# Tuning a nanobody against a bacterial ABM domain

The starting design is a 118-residue nanobody aimed at a bacterial ABM domain-containing protein. It sits mainly along one target helix, held by its three CDR loops and some framework residues.

Target sequence: MIVAAFKYKVNPEFQEEFEGLYSYARKHVSMIEGYDGHEVYNGENGHNMLVVYFKDKDSFLIWDEHPEHKKYKERGKTEIFESYDVSVGEVFERHTK

Starting nanobody: QVQLQESGGGLVQAGGSLRLSCAASAAINEVFVQGWYRQAPGKERAAAAAANRHGDTLAADSVKGRFTISRDNAKNTVYLQMNSLKPEDTAVYYCAAELLGNVNYEYWGQGTQVTVSS

Computed backbone of the complex, before any changes:
Amino acid sequence: MIVAAFKYKVNPEFQEEFEGLYSYARKHVSMIEGYDGHEVYNGENGHNMLVVYFKDKDSFLIWDEHPEHKKYKERGKTEIFESYDVSVGEVFERHTK
Amino acid sequence: QVQLQESGGGLVQAGGSLRLSCAASAAINEVFVQGWYRQAPGKERAAAAAANRHGDTLAADSVKGRFTISRDNAKNTVYLQMNSLKPEDTAVYYCAAELLGNVNYEYWGQGTQVTVSS
């Protein structure tokens, strides 16, 4: 299982553009084969985190290398995000209740 | 606050067609994404198709080529044309929408049953 953790803070100037891209991108990733869910955390002072789960690395790469996702990432890097931090890892151990 | 109204569900023979529609209430002007989820018996709800307000569309691989989504932005309504229906398409189909200023919240309809008999 692959976990992608995307921490971000949106530049307020681009809030509406962010909301449109985020809404569409979230639907898009949910349709990728091997998508295994997501979680959203909205923190204080505009600090947010999106966590996306994938069955395996190949499934993650389908999304990560998707032309539309690359387009979303470029907009984020250049204008939309005030800050961001992305970590992608393979899960060694998981506990749920 | 938005309300969603599904219509067009029912019973159909395998190989047949149905057209679903979902209208968002007039209380909104800024629907970003609107689409269809389905939940088959004993399974989790999964996204089937969606459209944004710019006319871009998405479809899950399991329905590509058979289901076509279209969106009428003036009416905040999406249509799902379901062709070549299979028994595995049997599910409750839910309309969902995400709005400007509320993209972390999905508004849901009550669902409409689609049953495909062999």

Numbering runs sequentially along each chain rather than following an antibody scheme. All structures and binding outcomes here are computed, not measured.

CDR1 lies along the target's Glu16 to Lys27, while CDR2 covers its Tyr24, His28 and Met31. CDR3 forms salt bridges with the target's Arg26 and Lys27 and reaches Asn42 on a neighboring strand. Each mutant is built on the current lead, initially the starting design, and compared with it.

## L58G

The nanobody's Leu58, in CDR2, rests against the target's Tyr24, Lys27, His28 and Met31. L58G is predicted to be a weaker binder and is set aside.

No reliable pose emerges. Glycine has no side chain, so it probably leaves this partly greasy patch uncovered.

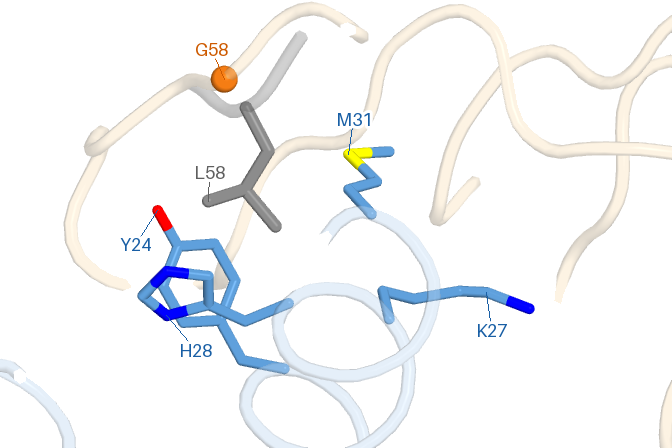
L58G overlaid on the earlier pose, with the old side chain gray, the new residue orange and the target's Tyr24, Lys27, His28 and Met31 blue. Dashes in these pictures mark polar contacts in a single prediction; the text follows the consensus of the predictions, so the two can differ.

## D56N and N104L

Asp56 in CDR2 touches the target's Tyr24, and Asn104 in CDR3 hydrogen-bonds to its Tyr22 and Asn42. The double mutant is expected to bind less tightly than the current lead, which stays.

Its placement is uncertain. Leucine cannot make asparagine's side-chain hydrogen bonds, but either mutation could be responsible.

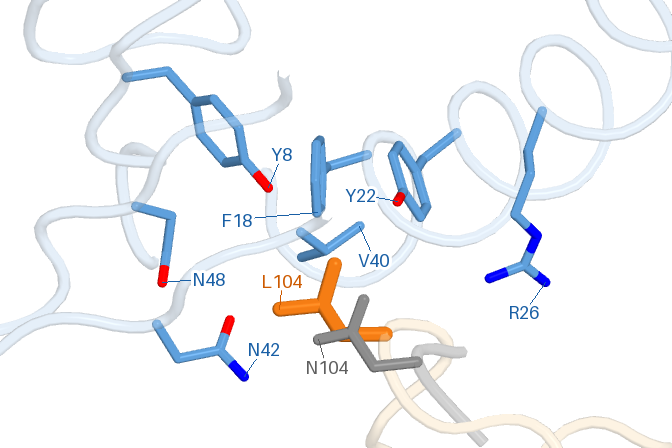
N104L near the target's Tyr22, Arg26, Val40 and Asn42.

## D56Y and L58F

Two CDR2 residues turn aromatic: Asp56, beside the target's Tyr24, and Leu58, on the patch from Tyr24 to Met31. With both rings installed, the target is predicted to find the nanobody a far looser partner.

The pair is dropped, with no convincing pose. Two bulky rings may be more than this surface can accommodate.

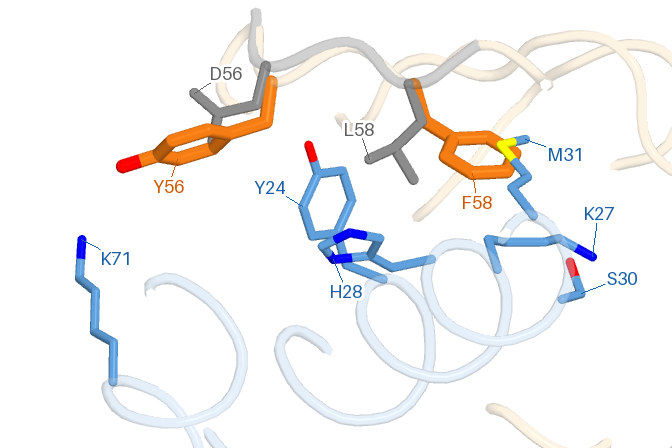
D56Y and L58F overlaid on the earlier pose, by the target's Tyr24, Lys27, His28 and Met31.

## V33M and N52K

Val33 in CDR1 sits against the target's Ser23, Tyr24 and Lys27, and Asn52 in CDR2 also touches Tyr24. According to the model, these mutations likely diminish binding sharply, so neither is kept.

The complex has no dependable pose. Both replacements are longer and may crowd the helix, and the lysine adds positive charge near the target's Lys27.

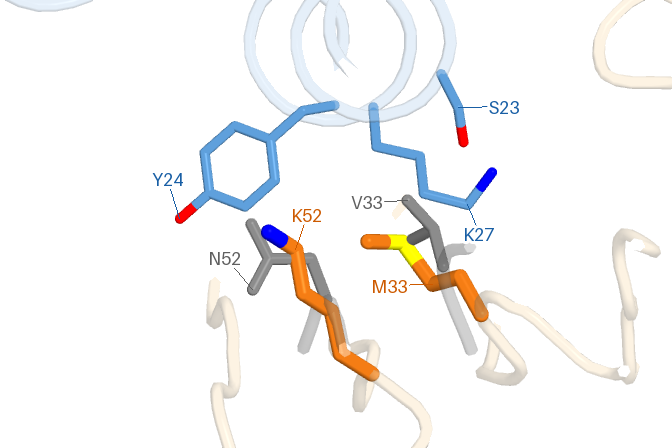
V33M and N52K beside the target's Ser23, Tyr24 and Lys27.

## L58R

Arginine now replaces the nanobody's Leu58 over the target's Tyr24, Lys27, His28 and Met31. This mutant is predicted to bind far less tightly, leaving the current lead in place.

The model cannot place it with confidence. A positive charge plausibly suits neither the hydrophobic patch nor the adjacent lysine.

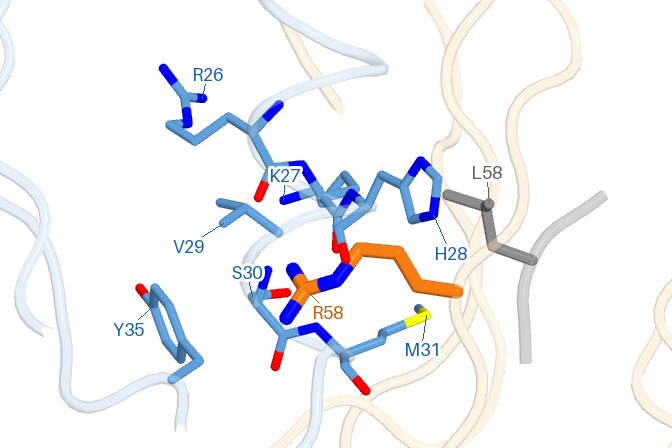
L58R overlaid on the earlier pose, near the target's Lys27, His28 and Met31.

## E98D and N104D

In CDR3, Glu98 hydrogen-bonds to the target's Ser23 and forms salt bridges with Arg26 and Lys27, while Asn104 bonds to Tyr22 and Asn42. In silico, the pair looks like an upgrade and becomes the current lead.

Asp98 preserves the glutamate's interactions with a shorter side chain. Asp104 lies against the target's Val40, and the nanobody's Glu106 gains contact with Arg26. Extra negative charge may suit this basic stretch, though the two mutations' effects cannot be separated.

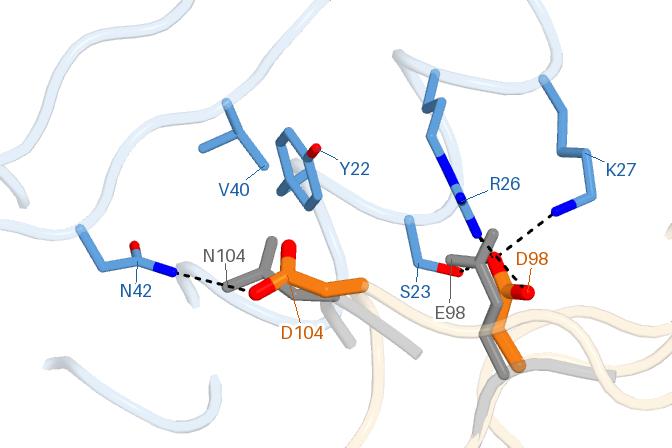
E98D and N104D among the target's Tyr22, Ser23, Arg26, Lys27, Val40 and Asn42.

## F32L

Phe32 in CDR1 covers the target's Glu16, Glu19 and Gly20. F32L behaves as an improved binder in the predictions and takes over as the current lead.

Leu32 keeps Glu19 and Gly20 but trades Glu16 for Ser23. The smaller side chain may fit the helix more snugly. CDR3 adjusts too: Leu100 meets the target's Glu19, and Asp104 takes up a salt bridge with Arg26 as Asp98 loses its bonds to Arg26 and Ser23.

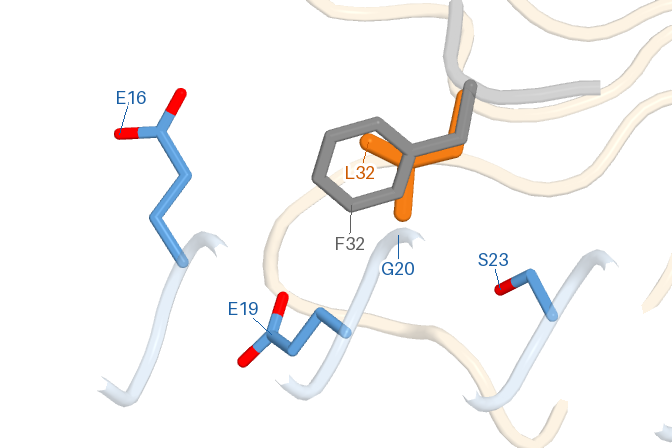
F32L against the target's Glu16, Glu19, Gly20 and Ser23.

## D56L

The nanobody's Asp56, against the target's Tyr24, becomes leucine. This mutant is expected to bind about as tightly as the current lead and is not adopted.

Leu56 touches the same tyrosine, and the nanobody's Asp98 regains its hydrogen bond to the target's Ser23. The charge at position 56 appears dispensable.

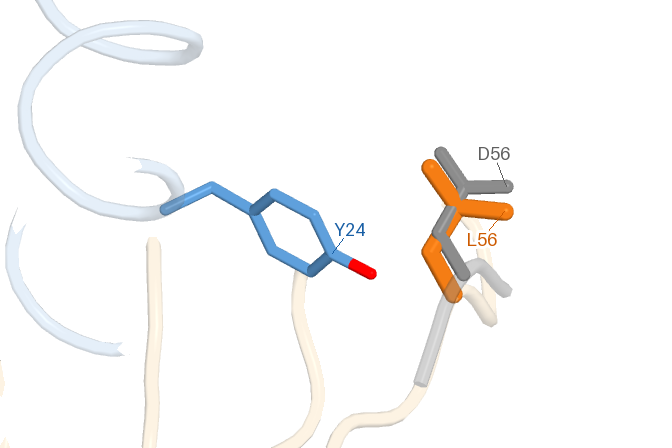
D56L next to the target's Tyr24.

## L58I and V103T

Leu58 covers the target's patch from Tyr24 to Met31. Val103 in CDR3 touches Glu19 and Tyr22, and its backbone hydrogen-bonds to Arg26. With both mutations, the target is predicted to find an essentially unchanged partner, so the current lead stays.

Ile58 and Thr103 retain those contacts, probably because each is close in size to the residue it replaces.

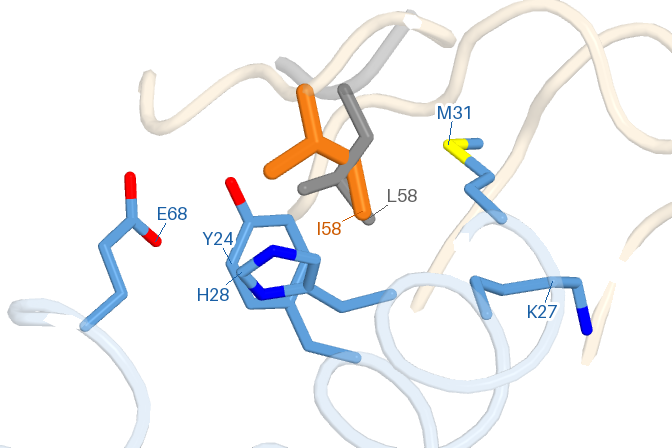
L58I by the target's Tyr24, Lys27, His28 and Met31.

## V33S and Q34M

In CDR1, Val33 contacts the target's Ser23, Tyr24 and Lys27, while Gln34 has no steady partner. The model suggests that this pair likely enhances binding, and it becomes the current lead.

Ser33 keeps valine's contacts and hydrogen-bonds to the target's Ser23 through both side chain and backbone, whereas Met34 only grazes Lys27. The framework's Ala47 gains backbone hydrogen bonds with the target's Ser30. These bonds may outweigh the costs: the nanobody's Asp104 loses its bonds to Tyr22 and Arg26, its Leu58 leaves Lys27, and its Glu30 nears the like-charged Glu16. Neither mutation is tested alone.

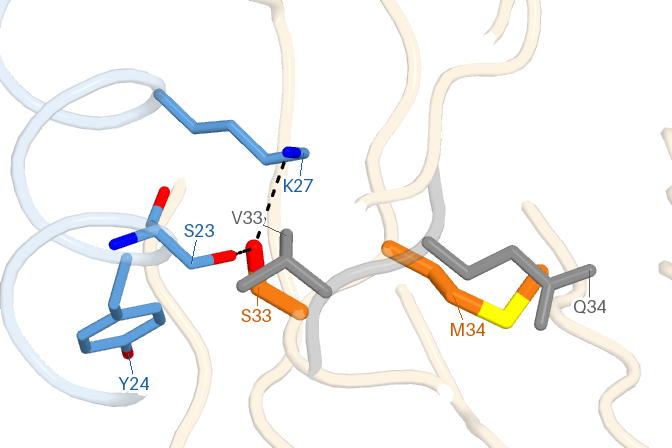
V33S and Q34M by the target's Ser23, Tyr24 and Lys27.

## D98Y and L99I

In the current lead, CDR3's Asp98 again bonds to the target's Ser23, Arg26 and Lys27, while Leu99 just brushes Glu19. This mutant is predicted to bind far less tightly and is discarded.

No trustworthy pose is found. Swapping the acid for a bulky neutral ring seems the likelier cause, though L99I may contribute.

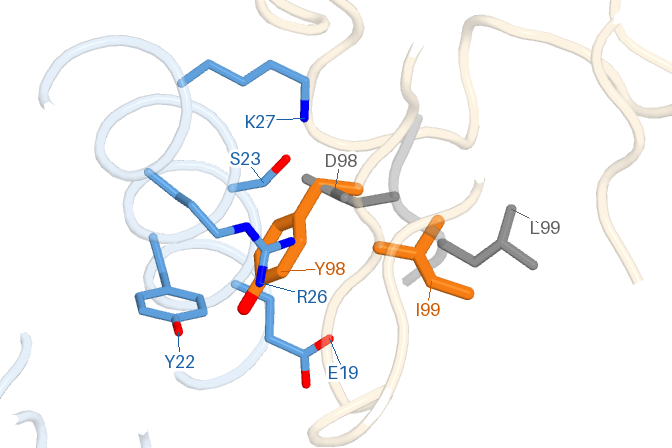
D98Y and L99I overlaid on the earlier pose, near the target's Glu19, Ser23, Arg26 and Lys27.

## L58M and L100A

The nanobody's Leu58 now touches the target's Tyr24, His28, Met31 and Glu68, and Leu100 in CDR3 lies on Glu16 and Glu19. Computationally, this pair is a major downgrade, and the current lead stands.

Met58 keeps the same partners, but Ala100 hardly reaches Glu19, which points to lost packing at position 100. The nanobody also loses Ala47's backbone-to-backbone bond with Ser30 and Glu106's salt bridge with Arg26.

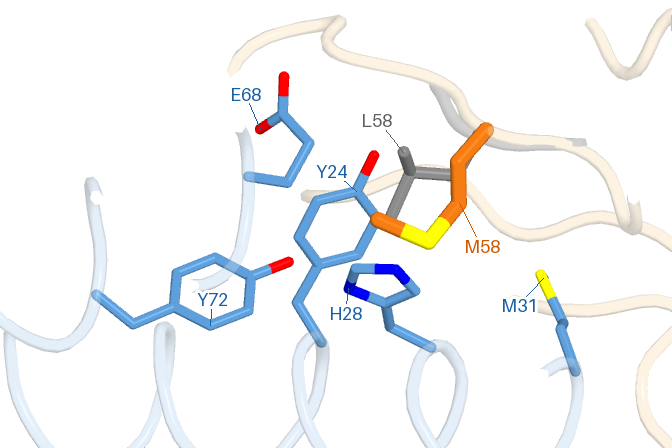
L58M among the target's Tyr24, His28, Met31, Glu68 and Tyr72.

## M34E and D104H

The nanobody's Met34 skims the target's Lys27, and its Asp104 rests on Val40. The mutant is modelled as a weaker binder and is not carried forward.

Glu34 remains marginal to Lys27, forming no salt bridge, while His104 touches Tyr22 and Val40. Backbone bonds from the nanobody's Ser33 to Ser23 and from its Ala47 to Ser30 are lost, suggesting a less settled fit.

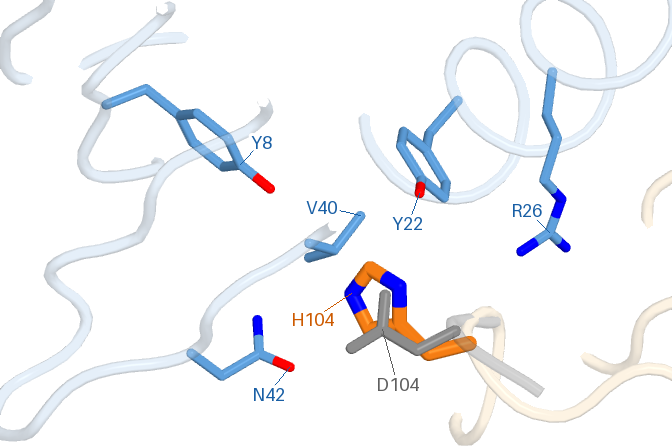
D104H near the target's Tyr22, Arg26, Val40 and Asn42.

## D98L and D104Y

Two CDR3 acids are replaced: Asp98, which bonds to the target's Ser23, Arg26 and Lys27, and Asp104, beside Val40. The mutant is expected to bind far less tightly than the current lead, which is retained.

Its pose is unresolved. Removing both charges probably leaves the loop poorly matched to the target's basic residues.

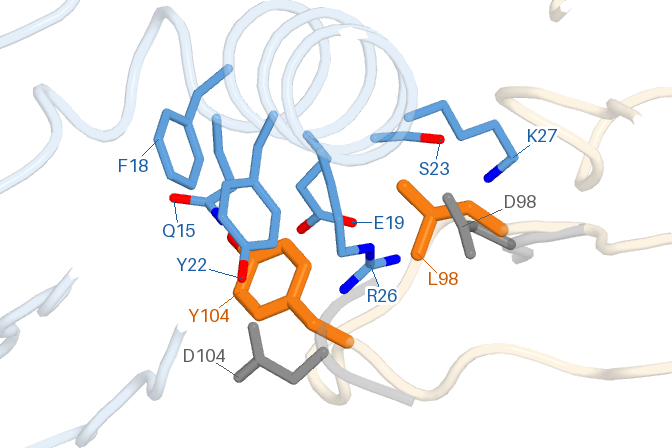
D98L and D104Y overlaid on the earlier pose, by the target's Tyr22, Ser23, Arg26 and Lys27.

## S33N and L58G

The nanobody's Ser33 hydrogen-bonds to the target's Ser23, and its Leu58 covers Tyr24, His28, Met31 and Glu68. With these mutations, the target is predicted to find a much looser partner, so both are dropped.

Asn33 touches only Lys27, Gly58 scarcely meets its patch, and the framework's Ala47 loses its bonds to the target's Ser30. L58G alone hurt the starting design's prediction, and asparagine may be too large for serine's spot.

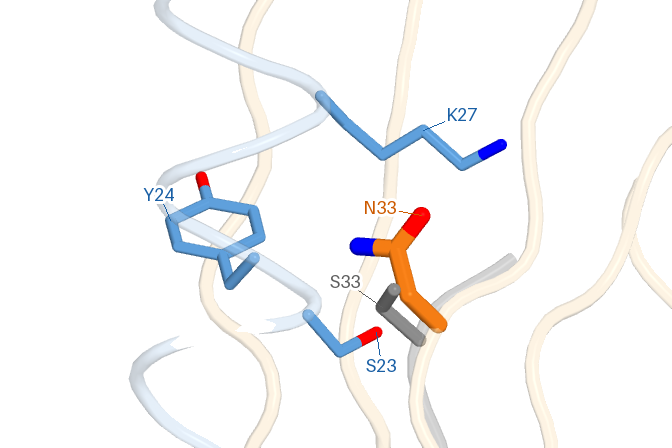
S33N beside the target's Ser23, Tyr24 and Lys27.

## D98P and D104L

These CDR3 mutations replace Asp98, partner to the target's Ser23, Arg26 and Lys27, and Asp104, on Val40. By the model's account, they likely diminish binding greatly, and the current lead stays.

Pro98 still touches Ser23 but makes no hydrogen bond or salt bridge. Leu104 contacts Tyr22 and Val40 and bonds to Arg26 through its backbone, which apparently cannot offset the missing charges.

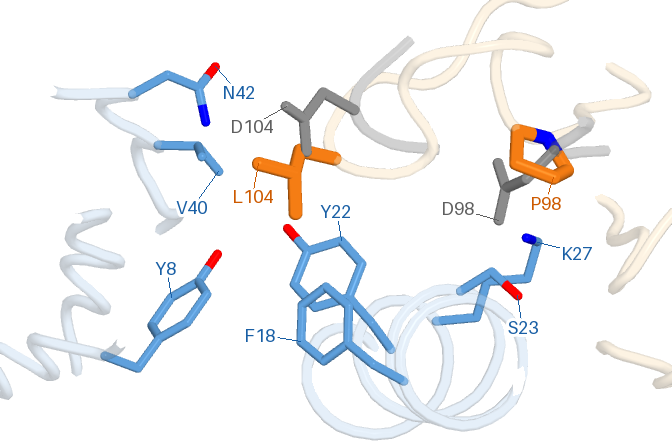
D98P and D104L among the target's Tyr22, Ser23, Lys27 and Val40.

## The resulting design

The best design carries F32L, V33S, Q34M, E98D and N104D. It has a confidently modelled interface and is predicted to bind far better than the starting nanobody.

Final sequence: QVQLQESGGGLVQAGGSLRLSCAASAAINEVLSMGWYRQAPGKERAAAAAANRHGDTLAADSVKGRFTISRDNAKNTVYLQMNSLKPEDTAVYYCAADLLGNVDYEYWGQGTQVTVSS

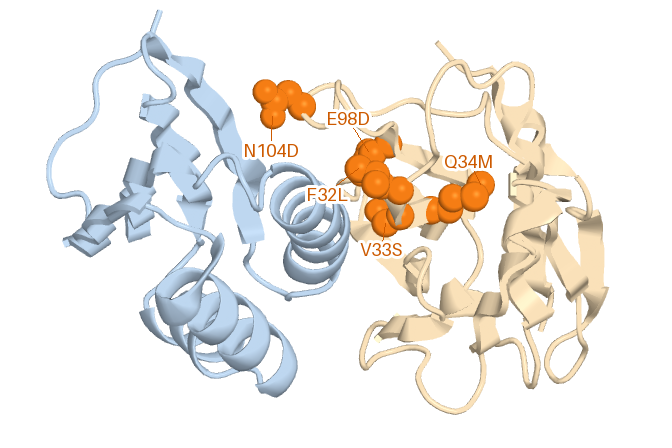
The whole final complex, with the target pale blue, the nanobody pale orange and the side chains changed from the start as orange spheres.

## What this target wants

The predictions favor acidic CDR3 side chains facing the target's Arg26 and Lys27, supplied by Asp98 and Glu106. They also favor Asp104 nearby, although it changed only alongside other positions. Every mutant lacking an acid at 98 fares far worse.

Along the target's Glu19 to Tyr24, compact side chains score best: leucine rather than phenylalanine at nanobody position 32 and, alongside Met34, a hydrogen-bonding serine at 33. Leu100 appears worth keeping against the target's Glu16 and Glu19.

The target's patch of Tyr24, His28 and Met31 favors a medium aliphatic residue, leucine or isoleucine, at nanobody position 58. Position 56 tolerates leucine, and 103 appears to accept threonine. The predictions argue against glycine or arginine at 58, paired aromatics at 56 and 58, and longer side chains at 33 and 52 together.